# Mutating a minibinder against 5-hydroxyisourate hydrolase

Target, an amphibian 5-hydroxyisourate hydrolase: MSIGHQQLIQQHLQGTTESNQGMSEGSVNQLTTHVLNIAEGIPAKGLTMTLLRHDSTQGKWVQMSRSVTNEDGRCPGLLRGEALCAGTYQLRFDTGDYWKQMHKETFYPYVEIVFTITDLKQKYHVPLLLSPFSYTTYRGS

Starting minibinder, 66 residues: SNPMRYRADVDVLDKRRGKSKPVEVHIVVVPEADVMVQLRAALALIRIDYGDPDSDLELTVVLTRQ

The predicted pose of the binder on its target:
């Protein structure tokens, strides 16, 4: 990523203002993501992602929601207004389709990030920093 | 396999408040890609996530190949 692309990402991040005014504590936006296309220095708009939760009684993943990132690279209401439960979750990002729309080759037809939530008093932010041949995540708040 | 995995252990110290927080960053790159590009982008986003107008952040990073 060039120095110019880093500056564009910082401008996007600094220019975004989010308001959850009127929301109750611990019920909305407790699990969030943010997808950035760091190869172009822009938010990743139009990327399909699926949230799944592991059902230990059946030993399989159950789809909780399916969303498309907005112009800011975000998916408001990822939990669909449901309260966050403890468990093992997966975010599956359809990165192959995203890069195909941009006419670029990618090594990653999709990216899966698996994480476990035990403390329900916290907010969880799981961003994806994406390029055609690399990806990065971390847990934020 | 072809992808390389890195872990960056980032300590986010707010010097004004005298507090630090650990952040664990996971980077996956193919051998031809530059891991530092991914790391620099992650550090920029961390500054936004953990900063506010009153903070004075110092980030210390240890990058480890997995």
């Amino acid at each position: 990523m060039s120095i110019g692309h880093q500056q564009l990402i910082q401008q996007h991040l600094q220019g975004t203002t989010e308001s959850n005014q009127g929301m109750s504590e611990g019920s909305v936006n407790q699990l969030t993501t943010h997808v950035l296309n760091i190869a172009e220095g822009i938010p990743a708009k139009g990327l399909t992602m699926t949230l799944l939760r592991h059902d230990s009684t059946q030993g399989k993943w159950v789809q909780m929601s399916r969303s498309v990132t907005n112009e800011d690279g975000r998916c408001p209401g990822l939990l669909r207004g449901e309260a966050l439960c403890a468990g093992t979750y997966q975010l599956r990002f359809d990165t192959g389709d995203y890069w195909k729309q941009m006419h670029k080759e990618t090594f990653y037809p999709y990216v899966e990030i698996v994480f476990t939530i035990t403390d329900l008093k916290q907010k969880y932010h799981v961003p994806l920093l994406l390029s055609p041949f690399s990806y990065t995540t971390y847990r934020g708040s | 396999s072809n992808p390389m995995r890195y872990r960056a252990d980032v300590d986010v110290l707010d010097k004004r408040r005298g507090k630090s927080k650990p952040v664990e960053v996971h980077i996956v790159v193919v051998p031809e890609a530059d891991v530092m590009v991914q790391l620099r982008a992650a550090l920029a986003l961390i500054r936004i996530d953990y900063g506010d107008p009153d903070s004075d952040l110092e980030l210390t990073v240890v990058l480890t190949r997995q």

The binder meets the site with a strand and a helix. Its second strand runs along a target strand, with backbone hydrogen bonds from binder H26, V28 and V30 to target T137, Y135 and F133, respectively. On the binder's first helix, Q38 hydrogen-bonds to target T136 and the L129 backbone, while binder L45 lies against target L13, L36, P127 and Y138. Binder V23, V25, I46 and D49 also gather around that tyrosine.

All structures here are computed rather than measured, so every effect on binding is a prediction. Mutations always refer to the binder.

## Q38W/I46F

With Q38W/I46F, predicted binding is far weaker than for the starting design. The helix exchanges a hydrogen-bonding glutamine and an isoleucine beside target Y138 for aromatic residues, and the binder can no longer be placed reliably. The added bulk may not fit, but the effects of the two mutations cannot be separated.

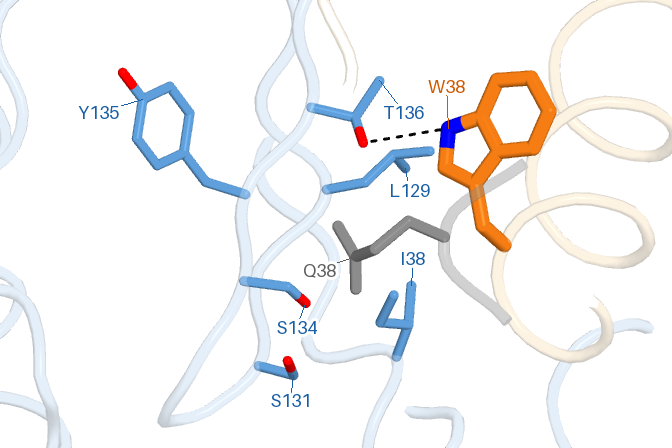
Q38W near target I38, L129, S134 and T136, with the old side chain in gray, the new one in orange and target residues in blue. Dashes in these pictures mark polar contacts in a single prediction; only those that persist from model to model count as bonds in the text.

## Q38L

Q38L alone is predicted to impair binding severely. Leucine still touches target S134, but loses target I38 and cannot make glutamine's hydrogen bonds to T136 and the L129 backbone. Binder R40, A41 and L45 also lose contacts along the helix. Since leucine adds little bulk, the missing amide is a likely cause.

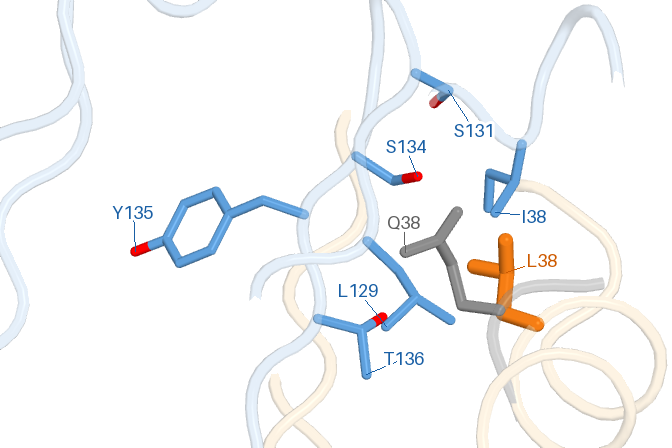
Q38L among target I38, L129, S131, S134 and T136.

## I48D

The helix mutation I48D leaves predicted binding about the same. Isoleucine touches target L13, whereas aspartate finds no lasting partner; elsewhere, binder Q38 gains a hydrogen bond to target S131. The L13 contact appears to contribute little. The starting design remains the running best.

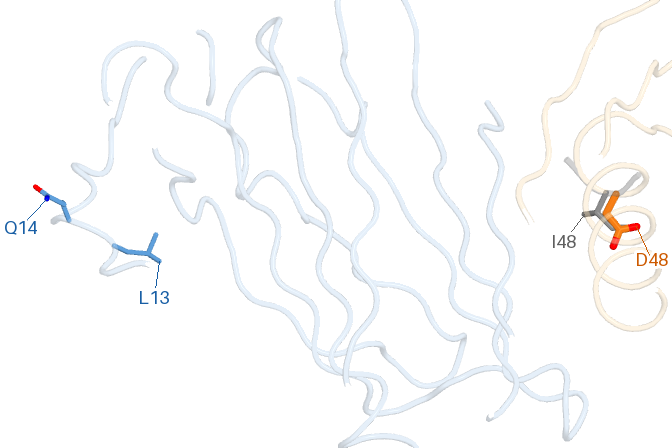
I48D beside target L13 and Q14.

## H26S/V35A

The modelled interface improves with H26S/V35A, and this variant becomes the running best. Serine keeps the strand's backbone hydrogen bond to target T137, and helix position 35 has no consistent target contact before or after. The differences lie elsewhere: binder D34 now touches and hydrogen-bonds to target S134, and binder Q38 trades its bond to the target L129 backbone for one to S131. Smaller side chains may let the helix settle differently, though neither mutation can be credited alone.

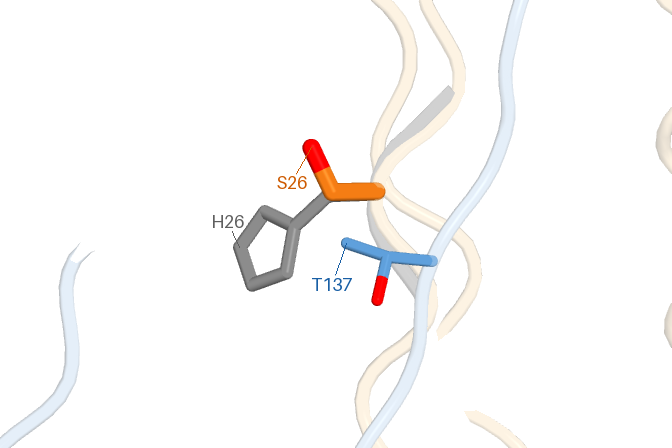
H26S next to target T137.

## Q38M

Q38M makes predicted binding much weaker. Methionine preserves glutamine's packing against target I38, S134, Y135 and T136 and adds L129, but the hydrogen bonds to S131 and T136 disappear. Binder V30 and D34 also lose some packing. This pocket is lined with hydroxyl groups and seems to need a polar partner more than extra nonpolar contact.

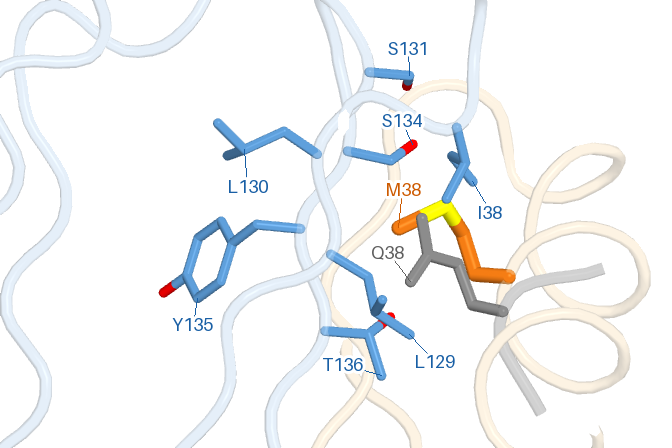
Q38M surrounded by target I38, L129, S131, S134, Y135 and T136.

## V29F

Predicted binding is essentially unchanged by V29F, which is not carried forward. Either side chain at this strand position rests against target S134. Binder Q38 and L45 pick up contacts, while binder E24 loses a backbone hydrogen bond to target R139. The ring is accommodated but finds no new partner of its own.

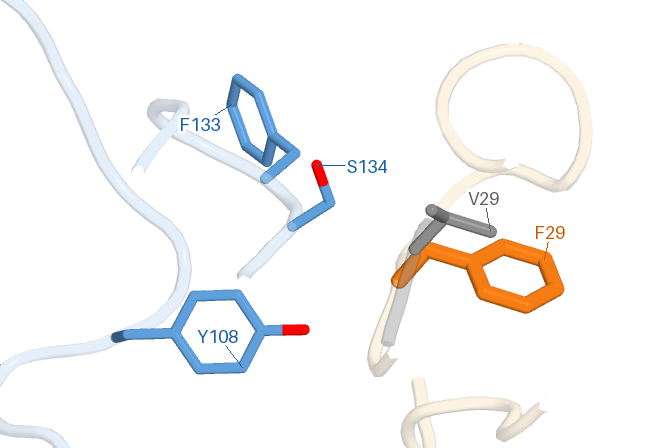
V29F with target Y108, F133 and S134.

## L45E

L45E is predicted to improve binding and joins the running best. Glutamate lies against the same target residues as leucine, L36, L129 and Y138, and the backbone bond between binder E24 and target R139 is lost. These contacts do not explain the gain. One possibility is that glutamate's methylene groups maintain the helix's packing while its carboxylate suits the nearby polar groups.

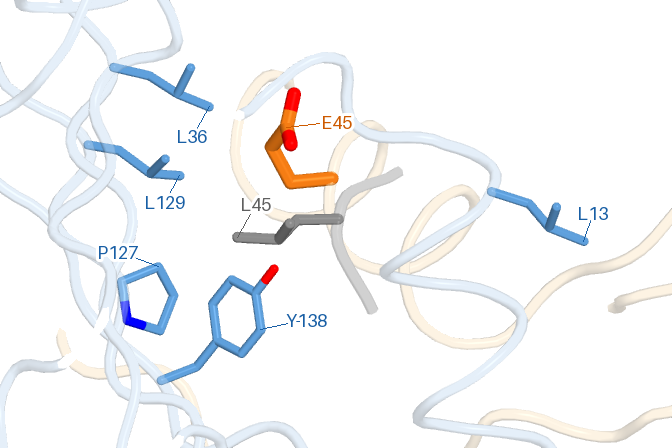
L45E near target L36, P127, L129 and Y138.

## I46W

The modelled interface deteriorates with I46W. Tryptophan keeps this helix position against target Y138 and adds a backbone hydrogen bond to it, but the binder shifts. Although some new contacts form, binder V23 loses its packing with target Y138, V30 its packing with target F133, and D34 its hydrogen bond to target S134. Making room for the indole probably costs more than it returns.

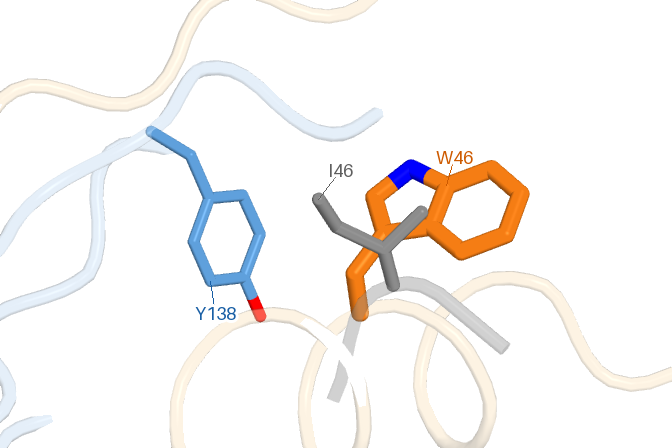
I46W beside target Y138, with the old binder superimposed on the new pose.

## Q38M in the L45E background

Repeated with L45E in place, Q38M is predicted to impair binding sharply. Methionine now reaches target L130 as well as L129, yet still cannot replace the hydrogen bonds to S131 and T136. Binder V30, D34 and E45 lose packing too. The repeat strengthens the inference that filling this pocket does not compensate for losing the amide.

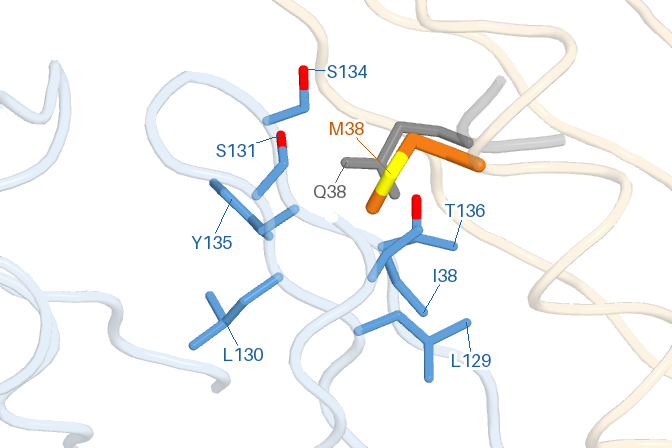
Q38M with target I38, L129, L130, S131, S134 and T136.

## D49H

Predicted binding is stronger with D49H, which is carried forward. Aspartate at this helix position touches and hydrogen-bonds to target Y138; histidine instead rests against target H125 and bonds to the backbone of S141. Binder E45 gains a hydrogen bond to target H34, V30 gains one to target S134, and Q38 recovers its bond to the target L129 backbone. Besides reaching new partners, histidine removes a negative charge one turn from E45, which may help that glutamate take up its position.

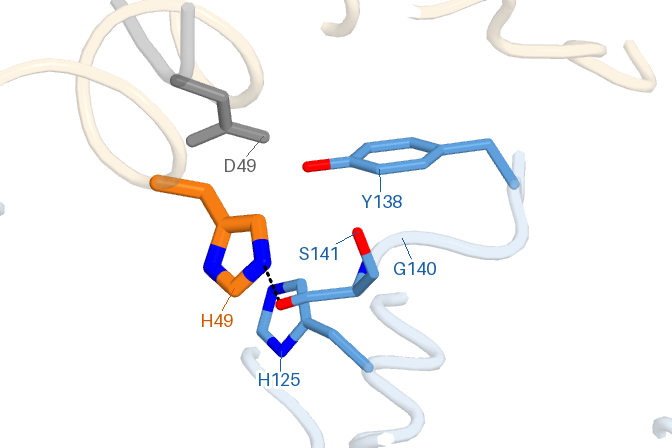
D49H among target H125, Y138, G140 and S141.

## S26N

S26N has no appreciable effect on predicted binding, so serine stays. Asparagine makes the same backbone hydrogen bond with target T137, and no other contact changes. This fits a strand position that engages the target through its main chain.

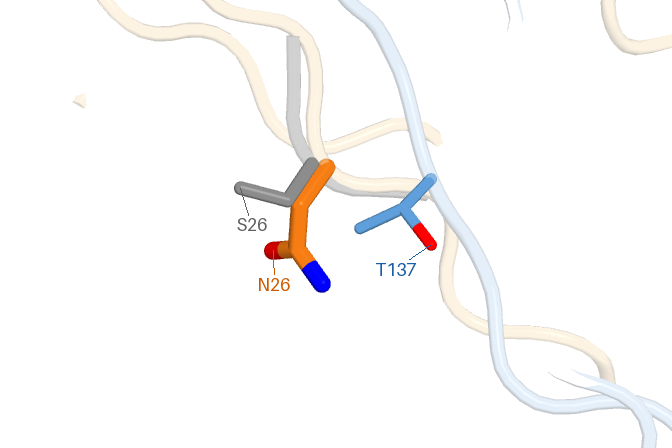
S26N alongside target T137.

## V28R/Q38Y

The modelled interface deteriorates drastically with V28R/Q38Y, and no dependable binding arrangement emerges. In the running best, V28 pairs with and lies against target Y135, while Q38 hydrogen-bonds to target L129, S131 and T136. Tyrosine probably cannot reproduce that network, in line with the other replacements of Q38, but the long, charged arginine may contribute as well.

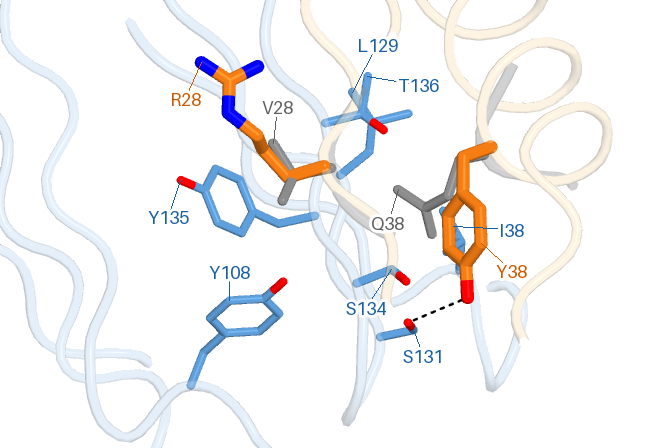
V28R and Q38Y with target I38, Y108, L129, S131, Y135 and T136.

## V28M/E45F

For V28M/E45F, predicted binding is far weaker. Methionine retains valine's backbone pairing and side-chain contact with target Y135. Phenylalanine keeps glutamate's packing partners and adds target I9 and L13, but gives up the hydrogen bonds to H34, H125 and Y138. Binder V30, Q38 and Y50 also lose contacts. The missing polar network at position 45 is a plausible cause, although this variant does not separate it from V28M.

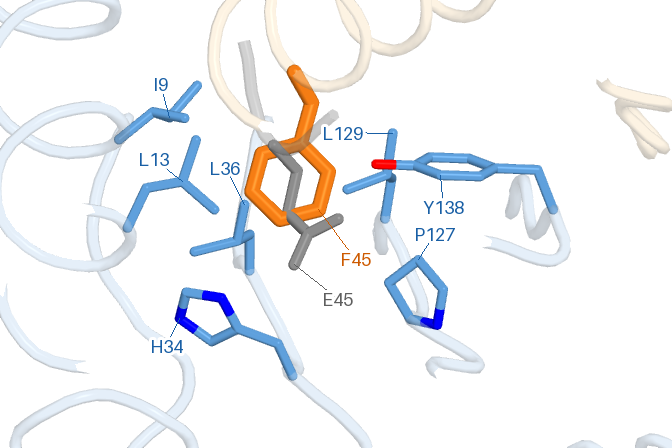
E45F near target I9, L13, H34, L36 and Y138.

## S1Q

Predicted binding holds steady with S1Q, and the mutation is not kept. Serine and glutamine alike only graze target F107, and binder Q38 loses its contact with target I38 at no evident cost. The binder's N-terminus seems too peripheral for this exchange to matter.

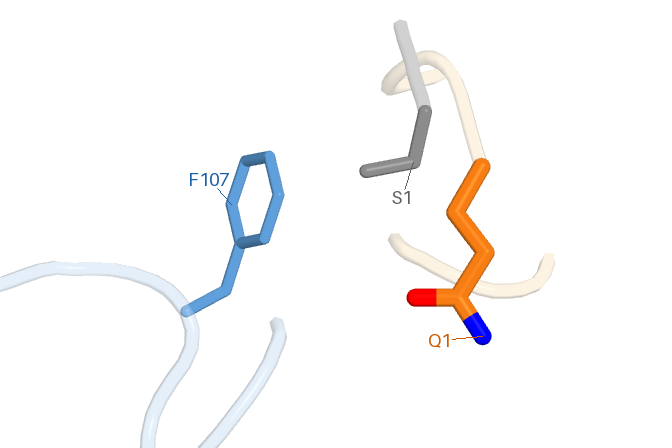
S1Q close to target F107.

## V28L/Y50F

V28L/Y50F is predicted to impair binding greatly. Leucine maintains the strand's contacts with target Y135. On the helix, phenylalanine lacks tyrosine's hydroxyl, and the hydrogen bond to the target S141 backbone gives way to a contact with G140. Binder E45 also loses its packing against target H34 and P127. The hydroxyl may secure this end of the helix, or the strand may prefer β-branched valine; either mutation could be responsible.

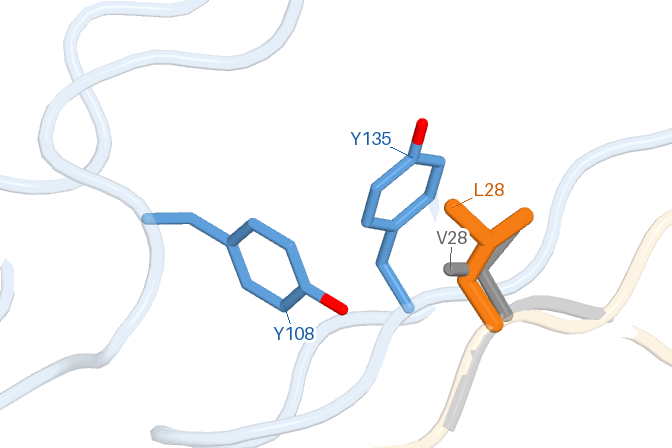
V28L with target Y108 and Y135.

## V25W/V28N

With the strand mutations V25W/V28N, predicted binding is much weaker. The valines originally meet target Y138 and Y135, respectively, but the variant's placement is too uncertain to assign contacts. Tryptophan could crowd Y138, and asparagine is both more polar and less suited to a strand than valine. Their separate contributions are unknown.

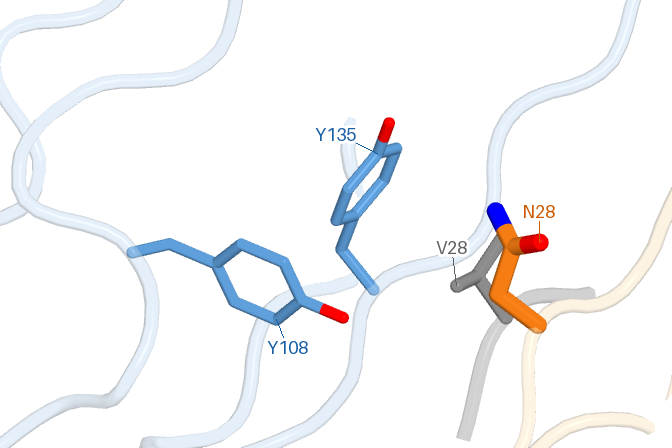
V28N near target Y108 and Y135.

## P31F

The modelled interface improves with P31F, giving a new running best. Proline, in the loop between strand and helix, only brushes target F133 and S134, whereas phenylalanine settles against F133. This aromatic contact, perhaps helped by a freer loop backbone, appears to outweigh the loss of hydrogen bonds from binder V30 to target S134 and from binder Q38 to target S131.

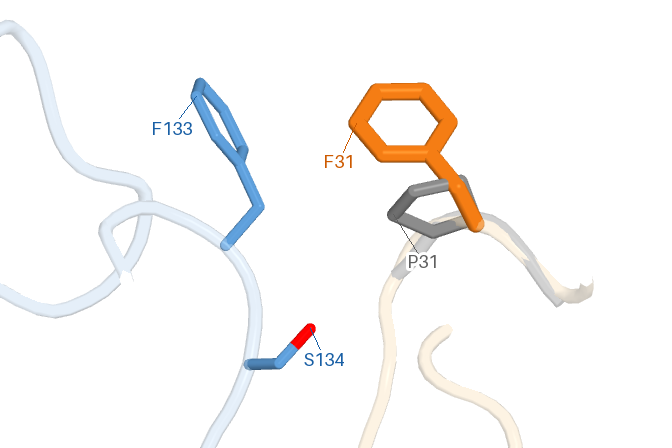
P31F beside target F133 and S134.

## I27S

I27S weakens predicted binding dramatically. Isoleucine sits against target T136 in the middle of the paired strand, and with serine the binder finds no well-defined position. Serine's backbone could in principle pair just as well, so the result points to a need for isoleucine's nonpolar bulk, either at the interface or in supporting the binder's own fold.

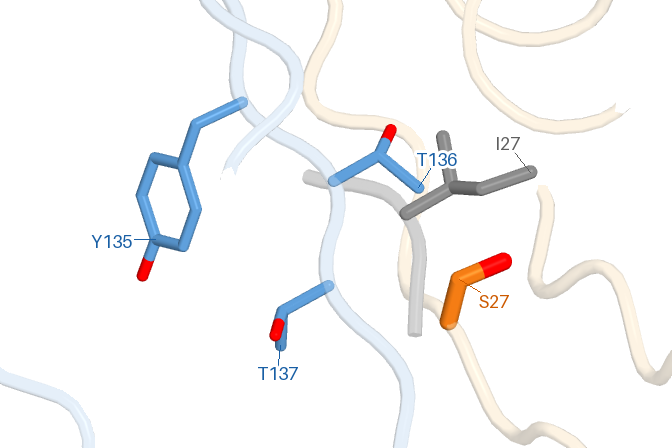
I27S with target Y135, T136 and T137, the variant superimposed on the earlier design's pose.

## A42E

The modelled interface deteriorates severely with A42E, leaving the running best unchanged. Alanine on the helix scarcely reaches target L129 and T136; glutamate presses against them and Y138. Meanwhile, binder E45 loses its hydrogen bond and packing with target H34, and binder K21 loses its bond to target S141. A larger, charged side chain in this tight space, about a turn from E45, probably disturbs more useful interactions than it adds.

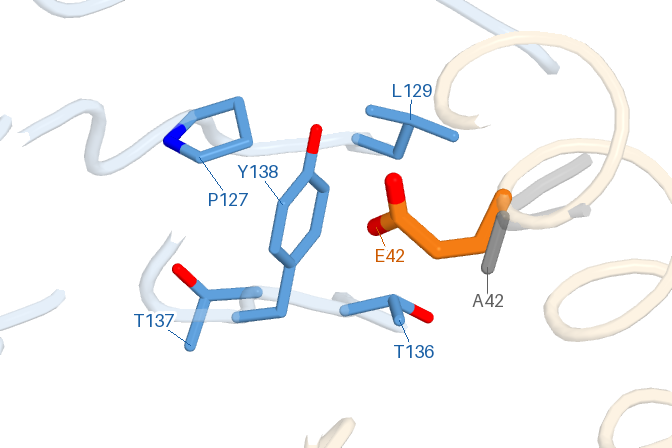
A42E among target P127, L129, T136 and Y138, with the old binder superimposed on the new pose.

## The design with H26S/P31F/V35A/L45E/D49H

The overall best design carries these five mutations: SNPMRYRADVDVLDKRRGKSKPVEVSIVVVFEADAMVQLRAALAEIRIHYGDPDSDLELTVVLTRQ

Its predicted binding is far stronger than that of the starting design, and its interface is modelled with confidence.

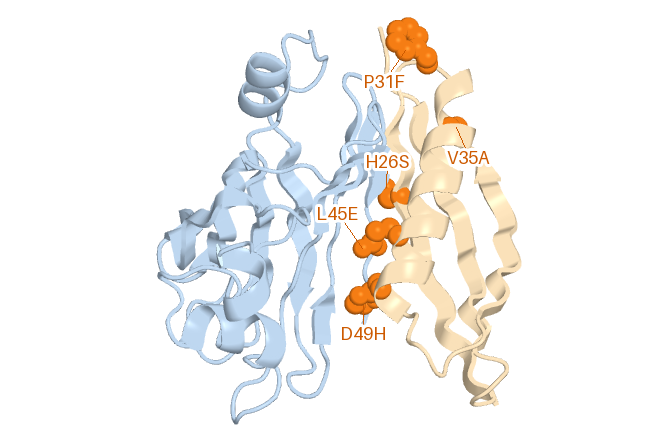
The whole final complex, with the target in pale blue, the binder in pale orange and side chains that differ from the start as orange spheres.

## What this target wants from a binder

The predictions favor a binder strand that pairs with the backbone of target F133, Y135 and T137 and carries nonpolar, β-branched side chains. Binder I27 has the clearest support. Valine is the safest choice at 28, though every replacement there comes with a second mutation. Binder positions 26 and 29 are more tolerant, and phenylalanine at loop position 31 is favored against target F133.

On the helix, the predictions favor well-placed polar groups. Binder position 38 calls for glutamine, bonding to target T136 and the L129 backbone; leucine and methionine are both predicted to bind far more weakly. Glutamate at binder position 45 combines packing with hydrogen bonds to target H34, H125 and Y138. Histidine at 49 extends the interface to target S141, as does tyrosine at 50, whose role is not tested alone.

The changes to avoid, according to the models, are trading these hydrogen bonds for nonpolar contact, shrinking binder I27 to serine, and crowding the helix face with glutamate at 42 or tryptophan at 46.